Antibody variants against a Rhizobiaceae BON domain protein

The target is a BON domain-containing protein from Rhizobiaceae, and the sequence used here may be a single domain of it.

Target sequence: MLFPVLSNGVLTPDLGSTEATIACVLAYTYGLEECRIDVSVRDDHVLLSGTAPSCEAIEMAIGIAADLSPRRVVSDIEIVAPTAA

The binder is an antibody Fv with a heavy chain (HC) and a light chain (LC).

Starting design: VH: EVQLVQSGAEVKKPGESLKISCKGSGYRSTVGYAGWVRQMPGKGLEWMGDIDLRSGKTYYSEKFKVQVTISADKSISTAYLQWSSLKASDTAMYYCARTVDYSELNFAYWGQGTLVTVSS VL: DIVMTQTPLSLSVTPGQPASISCRSSQSLLDEDGINRLHWYLQKPGQSPQLLIYEASNRDEGVPDRFSGSGSGTDFTLKISRVEAEDVGVYYCMQSYGSSETFGQGTKVEIK

In silico complex, binder last:
Amino acid sequence: MLFPVLSNGVLTPDLGSTEATIACVLAYTYGLEECRIDVSVRDDHVLLSGTAPSCEAIEMAIGIAADLSPRRVVSDIEIVAPTAA
Amino acid sequence: EVQLVQSGAEVKKPGESLKISCKGSGYRSTVGYAGWVRQMPGKGLEWMGDIDLRSGKTYYSEKFKVQVTISADKSISTAYLQWSSLKASDTAMYYCARTVDYSELNFAYWGQGTLVTVSS
Amino acid sequence: DIVMTQTPLSLSVTPGQPASISCRSSQSLLDEDGINRLHWYLQKPGQSPQLLIYEASNRDEGVPDRFSGSGSGTDFTLKISRVEAEDVGVYYCMQSYGSSETFGQGTKVEIK
């Protein structure tokens, strides 16, 4: 992941840029290091999918996506307990 | 156990304001969506809108978006439906409903309904 | 807006016989993760609606196994393998694919 959210609050004008912004912020968020989250942005909502180690991690990811887009957030993230680190 | 308890039945006159409530218990107040569903006498269910309990963002049916206001008070786990000026055509049963979380977006929990009667 | 069309609108069933309710959407409800955003509710006489089936085919907790859901995309079916007196009421499909959610018109099920 190349770039955290800029201090100037750059808003992405299309779906791909919004996906990249959310994915970037998720990748740099402490507490989400063991997550593997895919972000898909449609006209109507943001879909989060993949895996996370806990409910708390999923809720944090949902909150980040909701903060970065006006769209509904839908989560299909599955809980997978971490194995050998 | 999850419960949604709505405020009691209302009898109002056209032009009056009204705010009805839906208090939840047995779940986290900041997770998922809380919605309102209208059922006119002898008719089917109509989704009016809902509120994201984490962000406070609201989503409205086009039919209802200028007629009602949906809000929530997370500190007391309560969602609201509000009219500034009731019409006789607002006579209906109003249900609140709630998702479990953000994954399924189905209304798993329902209140008992609030009957609103608007007549001269 | 996604239009949901139920057939039949009314159904009279002999106790112990099967029943089948159809729900068709104006556009696909299948999302990119392969999940159909279609749900079924029952409203028994004088009661609030209750969730029966979520995401086309999953029974909610406590729902008897005589209820089953099937279908994908635009065409969905709710089946009751053996209708009982307690199954009387109005059945609704509902889509949660769009930001505006919509119900079907309802199917009234009654006992002959």

The site on the target spans a helix face from E59 to D67, a loop carrying R72, a strand from V73 to S75, and another loop from R42 to H45. Numbering is sequential along each chain, and residues without an HC or LC label belong to the target. All structures and changes in binding here are predictions, with nothing measured. Each step makes one mutation in the template, the best design so far, and is compared with it.

Q: Step 1 changes E to D at position 101 of the LC, in CDR-L3. What happens?

A: Computed binding stays about level, and the template is unchanged. Either acid forms a salt bridge with the target's R72, so shortening the side chain by a carbon seems to matter little.

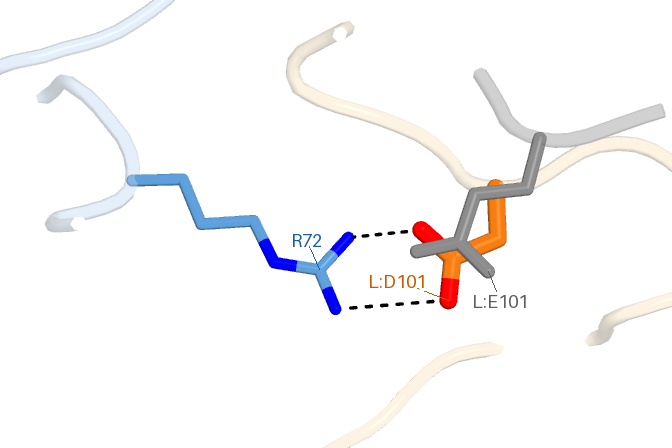
LC E to D at position 101 beside R72, with the old side chain gray, the new one orange and the target's residues blue. In every panel, a dashed line is a polar contact in that particular model; only those that persist from model to model count as bonds in the text.

Q: What about E to Y at position 101 of the LC?

A: The modelled interaction gets stronger, and this variant becomes the template. LC Y101 trades the salt bridge for a hydrogen bond to R72 and also lies against it. An aromatic ring may suit arginine's broad, flat end. Other contacts change too and could contribute: LC D33 gains a salt bridge with R42, LC D31 escapes the like charge of D76, and HC R28 loses its bridge to E59.

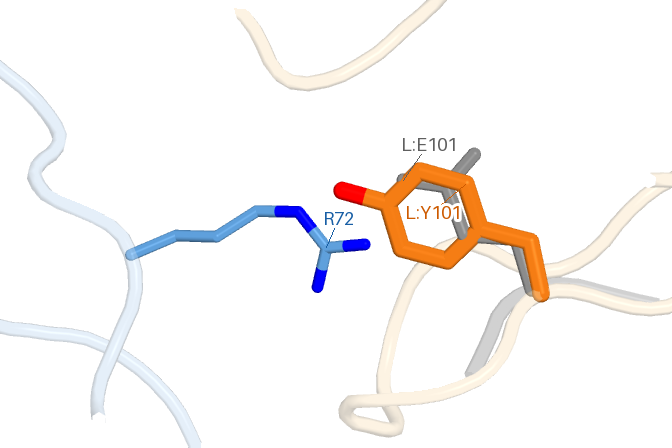
LC E to Y at position 101 with target R72, the old binder laid onto the new pose.

Q: Step 3 changes L to I at position 105 of the HC, in CDR-H3. How does it compare?

A: It is inferior by the score, so leucine stays. Both isomers rest against V74, and the contacts do not explain the difference. Isoleucine branches closer to the backbone, which may fit less comfortably here.

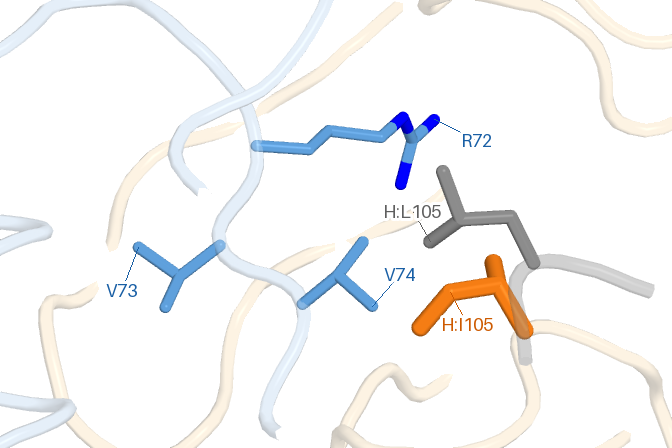
HC L to I at position 105, with target R72, V73 and V74.

Q: What follows from S to W at position 103 of the HC, also in CDR-H3?

A: Computed binding goes down. Serine only grazes V74 and S75, whereas tryptophan presses against S75 and D76. Meanwhile HC Y59 loses its hydrogen bond to the backbone of P70, suggesting that the added bulk disturbs the fit elsewhere.

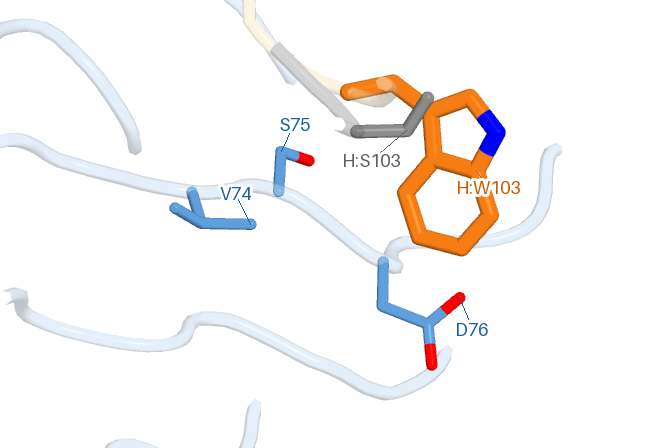
HC S to W at position 103, with target V74, S75 and D76.

Q: Step 5 changes Y to D at position 33 of the HC, in CDR-H1. What is the effect?

A: The modelled interaction gets weaker. Tyrosine lies along R72 and hydrogen-bonds to the backbone of V73, while the short aspartate hardly reaches R72. The binder shifts, and HC Y102 loses its hold on I62 and S75. New salt bridges form from HC K74 to E59 and LC R37 to D44, but apparently do not compensate.

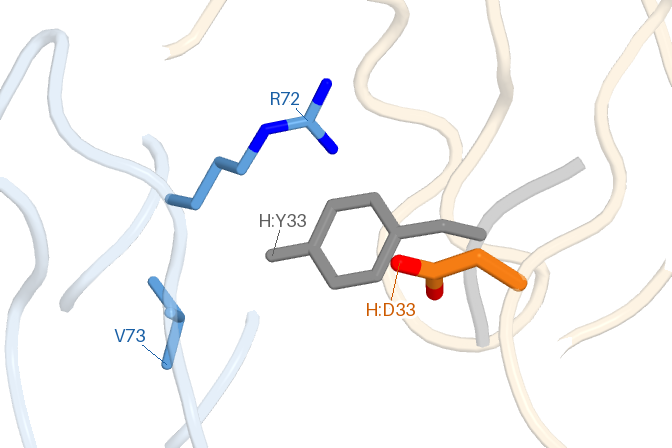
HC Y to D at position 33, with target R72 and V73.

Q: How does R to I at position 54 of the HC, in CDR-H2, fare?

A: Computed binding goes up sharply, and the mutation joins the template. Arginine sits against G63 on the helix, whereas isoleucine settles against E59 and I62. A compact hydrophobic side chain probably suits I62 and the nonpolar stem of E59 better than a long charged one. Elsewhere, HC K74 gains a salt bridge with E59, and LC E32 hydrogen-bonds to the backbone of D43, though it also nears the negative D44.

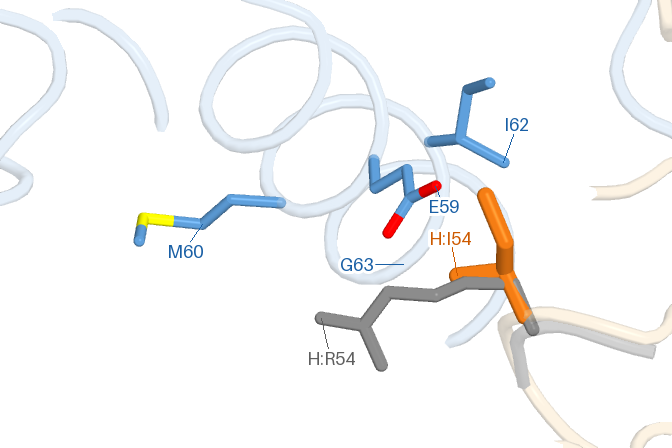
HC R to I at position 54, with target E59, M60, I62 and G63.

Q: Step 7 changes S to D at position 103 of the HC. What happens?

A: This variant is inferior by the score. Where serine makes only glancing contact, aspartate gains a backbone-to-backbone hydrogen bond with S75, but it also puts its negative charge against D76. Repulsion is a likely cost. Since tryptophan also meets D76 and fares worse, a small neutral residue seems to fit best.

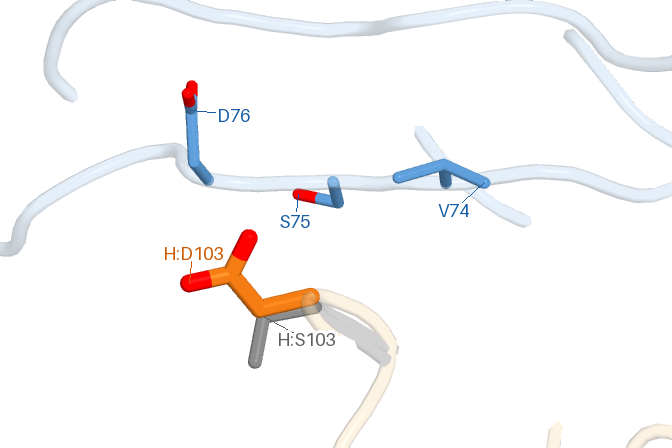
HC S to D at position 103, with target V74, S75 and D76.

Q: What does D to Y at position 50 of the HC, in CDR-H2, do?

A: It weakens the modelled interaction. The aspartate's salt bridge with R72 becomes a hydrogen bond from tyrosine. LC S99 also loses its backbone hydrogen bond to R72, and LC Y101 no longer lies against that arginine. The mutation removes a complementary charge, and the ring may also crowd the arginine's other partners.

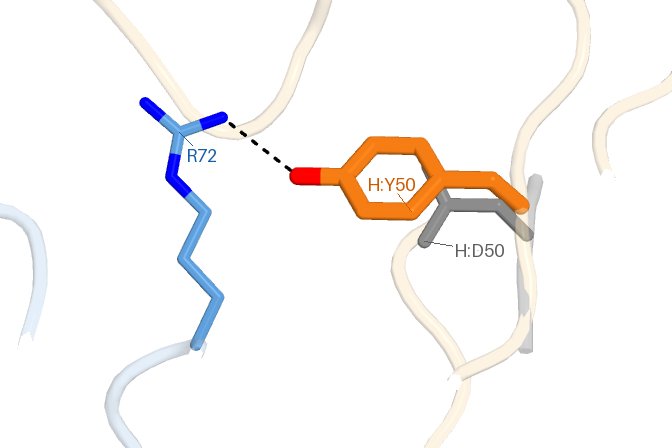
HC D to Y at position 50, with target R72.

Q: Step 9 changes Y to L at position 102 of the HC, in CDR-H3. How does it compare?

A: Computed binding goes down steeply. Leucine keeps the tyrosine's contacts with I62 and S75, including the hydrogen bond between backbones, and even adds V74. The contacts therefore leave the drop unexplained. Perhaps the broad ring fills the space between helix and strand in a way leucine cannot.

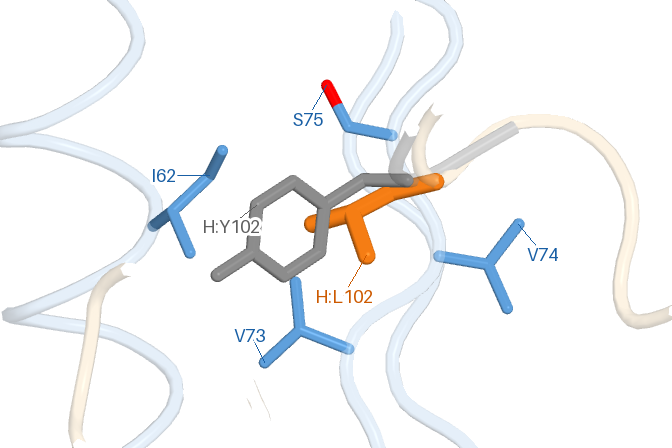
HC Y to L at position 102, with target I62, V73, V74 and S75.

Q: What is the result of D to L at position 50 of the HC?

A: The variant is far inferior by the score. No reliable bound arrangement emerges, so its contacts cannot be described. Leucine is close to aspartate in shape but cannot form the salt bridge with R72, which points to the charge as important.

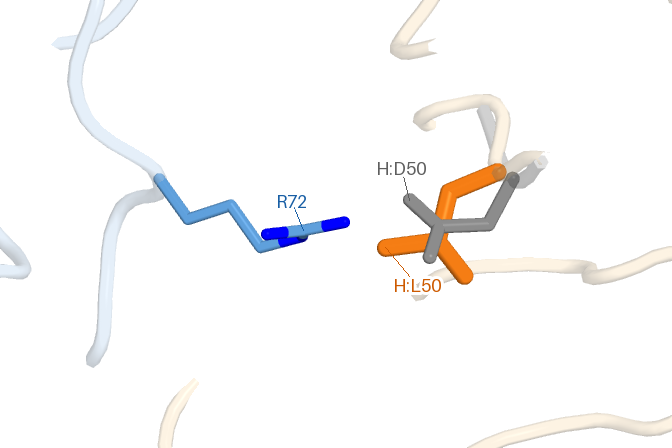
HC D to L at position 50 with target R72, the variant laid onto the earlier design's pose.

Q: Step 11 changes Y to E at position 101 of the LC. What happens in the current template?

A: The modelled interaction gets weaker, so tyrosine stays. Glutamate restores the salt bridge with R72 but gives up the tyrosine's hydrogen bond and close fit, and HC Y59 loses a hydrogen bond to the backbone of R72. This agrees with step 2, now with HC I54 in place.

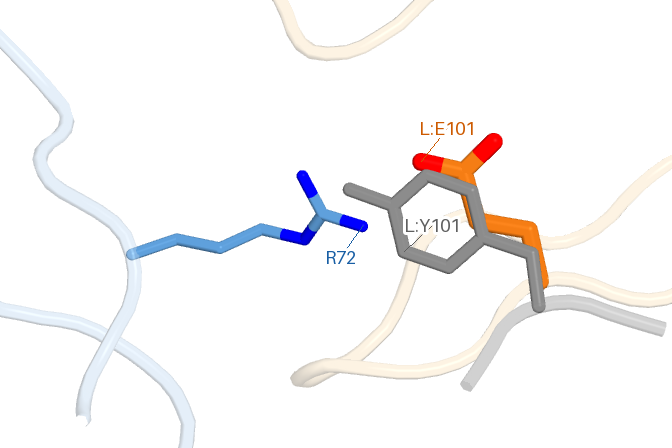
LC Y to E at position 101, with target R72.

Q: How does D to N at position 52 of the HC, in CDR-H2, fare?

A: Computed binding goes up, and the mutation is carried forward. Both residues merely brush I62 and A66, and HC Y102 loses some contact with S75, so the contacts offer no clear reason. One possibility is that a neutral amide is easier to place beside this nonpolar patch than a charged carboxylate.

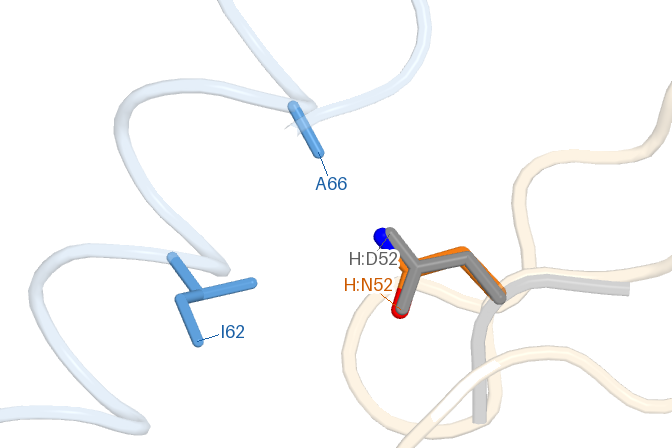
HC D to N at position 52, with target I62 and A66.

Q: Step 13 changes Y to H at position 97 of the LC, in CDR-L3. What is the effect?

A: The two designs are comparable by the score, and the template keeps tyrosine. Tyrosine leans on D44, while histidine hydrogen-bonds to it. LC D33 also gains a hydrogen bond to H45, and LC E32 is no longer close to D44. The exchanges appear to balance out.

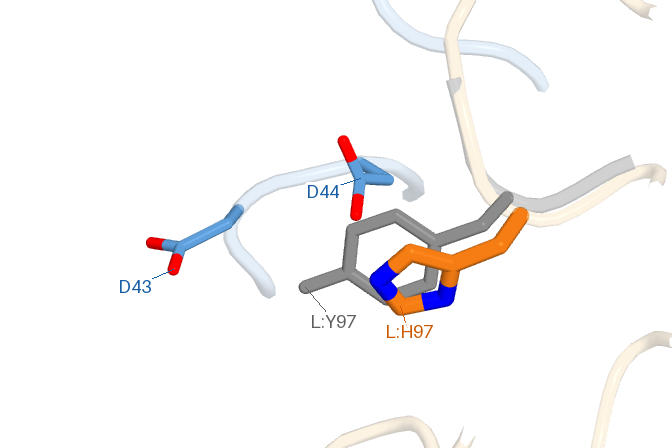
LC Y to H at position 97, with target D43 and D44.

Q: What follows from D to W at position 50 of the HC?

A: The modelled interaction gets much weaker, and the binder's placement becomes uncertain. Tryptophan has no charge to pair with R72 and is probably too large for the space. Every replacement tried here removes the acid, and every one lowers predicted binding.

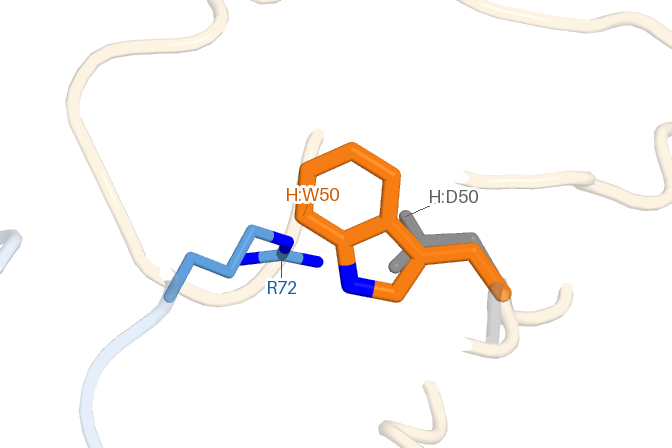
HC D to W at position 50 with target R72, the variant laid onto the earlier design's pose.

Q: Step 15 changes L to P at position 105 of the HC. How does it compare?

A: Computed binding goes down. Leucine covers V74, but proline keeps no consistent contact with the target, and a new hydrogen bond from LC R37 to H45 does not offset the change. Taken with the isoleucine result, this suggests that both the reach and the shape of leucine matter.

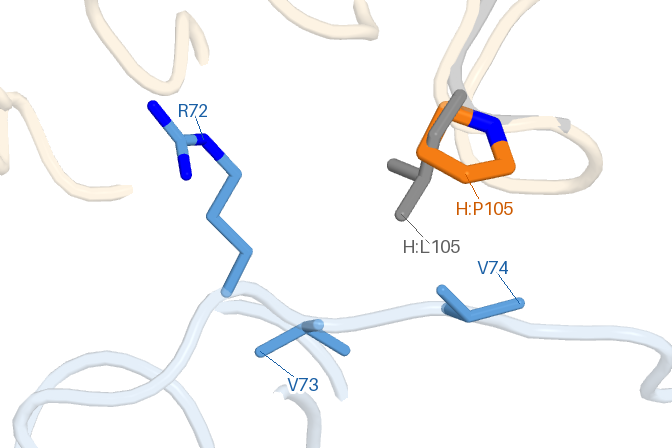
HC L to P at position 105, with target R72, V73 and V74.

Q: What does Y to D at position 101 of the LC do?

A: It gives a design that is inferior by the score. A salt bridge replaces the tyrosine's hydrogen bond and snug contact with R72. HC Y59 and LC E32 also lose hydrogen bonds to the backbones of P70 and D43, respectively. With HC D50 already pairing with the arginine, a ring may be more useful here than another acid of either length.

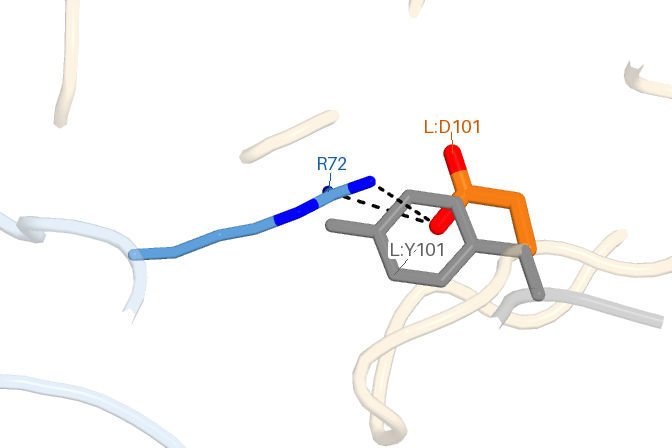
LC Y to D at position 101, with target R72.

Q: Step 17 changes Y to W at position 59 of the HC, in CDR-H2. What happens?

A: The modelled interaction is essentially unchanged, and tyrosine is retained. Tryptophan keeps the hydrogen bond to the backbone of P70 and the contact with R72, though it lacks the tyrosine's contacts with R71. Either aromatic hydrogen-bond donor seems adequate against this loop.

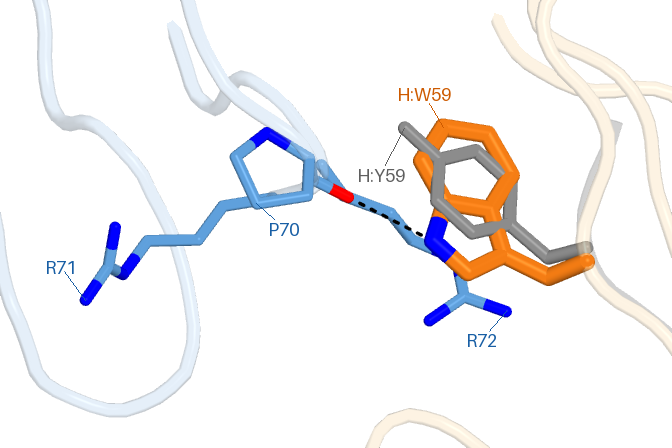
HC Y to W at position 59, with target P70, R71 and R72.

Q: How does E to H at position 32 of the LC, in CDR-L1, fare?

A: Computed binding goes down. Glutamate lies against R42 and hydrogen-bonds to the backbone of D43, despite the like charges of D43 and D44. Histidine hydrogen-bonds to R42 and touches L47 but lacks that backbone bond. In addition, LC D33 loses its salt bridge with R42 and HC Y33 its contact with R72. These losses may outweigh any relief from repulsion.

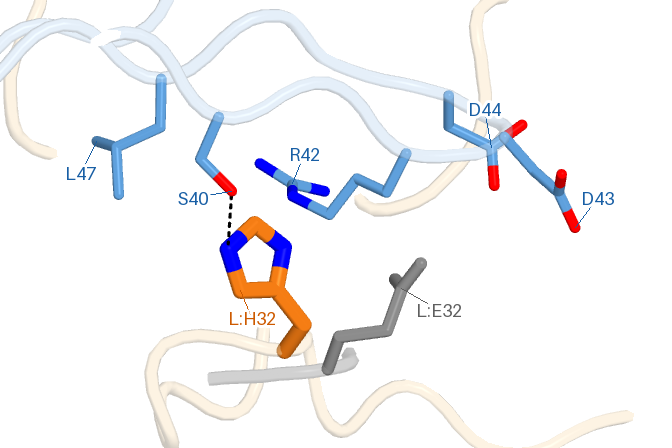
LC E to H at position 32, with target S40, R42, D43, D44 and L47.

The best design overall is the template from step 12, which is far superior to the start by the score and has a confidently predicted interface. It carries E to Y at position 101 of the LC, with R to I at position 54 and D to N at position 52 of the HC.

Final design: VH: EVQLVQSGAEVKKPGESLKISCKGSGYRSTVGYAGWVRQMPGKGLEWMGDINLISGKTYYSEKFKVQVTISADKSISTAYLQWSSLKASDTAMYYCARTVDYSELNFAYWGQGTLVTVSS VL: DIVMTQTPLSLSVTPGQPASISCRSSQSLLDEDGINRLHWYLQKPGQSPQLLIYEASNRDEGVPDRFSGSGSGTDFTLKISRVEAEDVGVYYCMQSYGSSYTFGQGTKVEIK

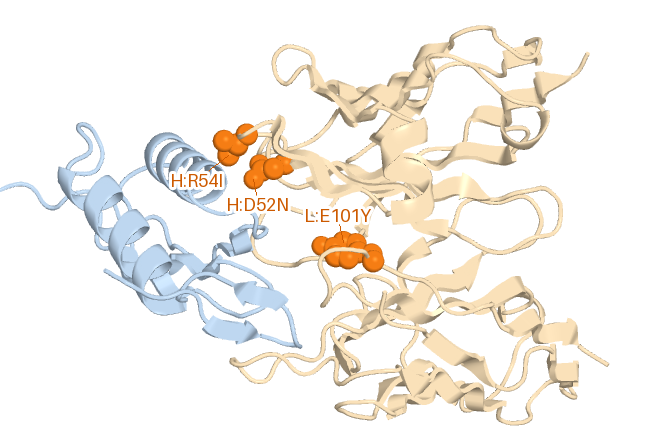
The whole final complex, with the target pale blue, the binder pale orange and the side chains that differ from the start as orange spheres.

The predictions favor a binder that surrounds the target's R72 with an acid at HC 50 and aromatic side chains able to hydrogen-bond at HC 33, HC 59 and LC 101. Tyrosine serves at each of these aromatic positions, and tryptophan does about as well at HC 59. Against the helix, they favor hydrophobic isoleucine at HC 54 and neutral asparagine at HC 52 over the charged starting residues. Along the strand, they favor tyrosine at HC 102, small serine at HC 103 and leucine at HC 105. Near the R42 loop, glutamate is preferred to histidine at LC 32, while LC 97 accepts tyrosine or histidine.

The changes most worth avoiding, by predicted binding, are a hydrophobic residue at HC 50 and leucine in place of the ring at HC 102. The predictions also disfavor acids at HC 33 and LC 101, bulk or negative charge at HC 103 beside D76, and isoleucine or proline at HC 105 opposite V74.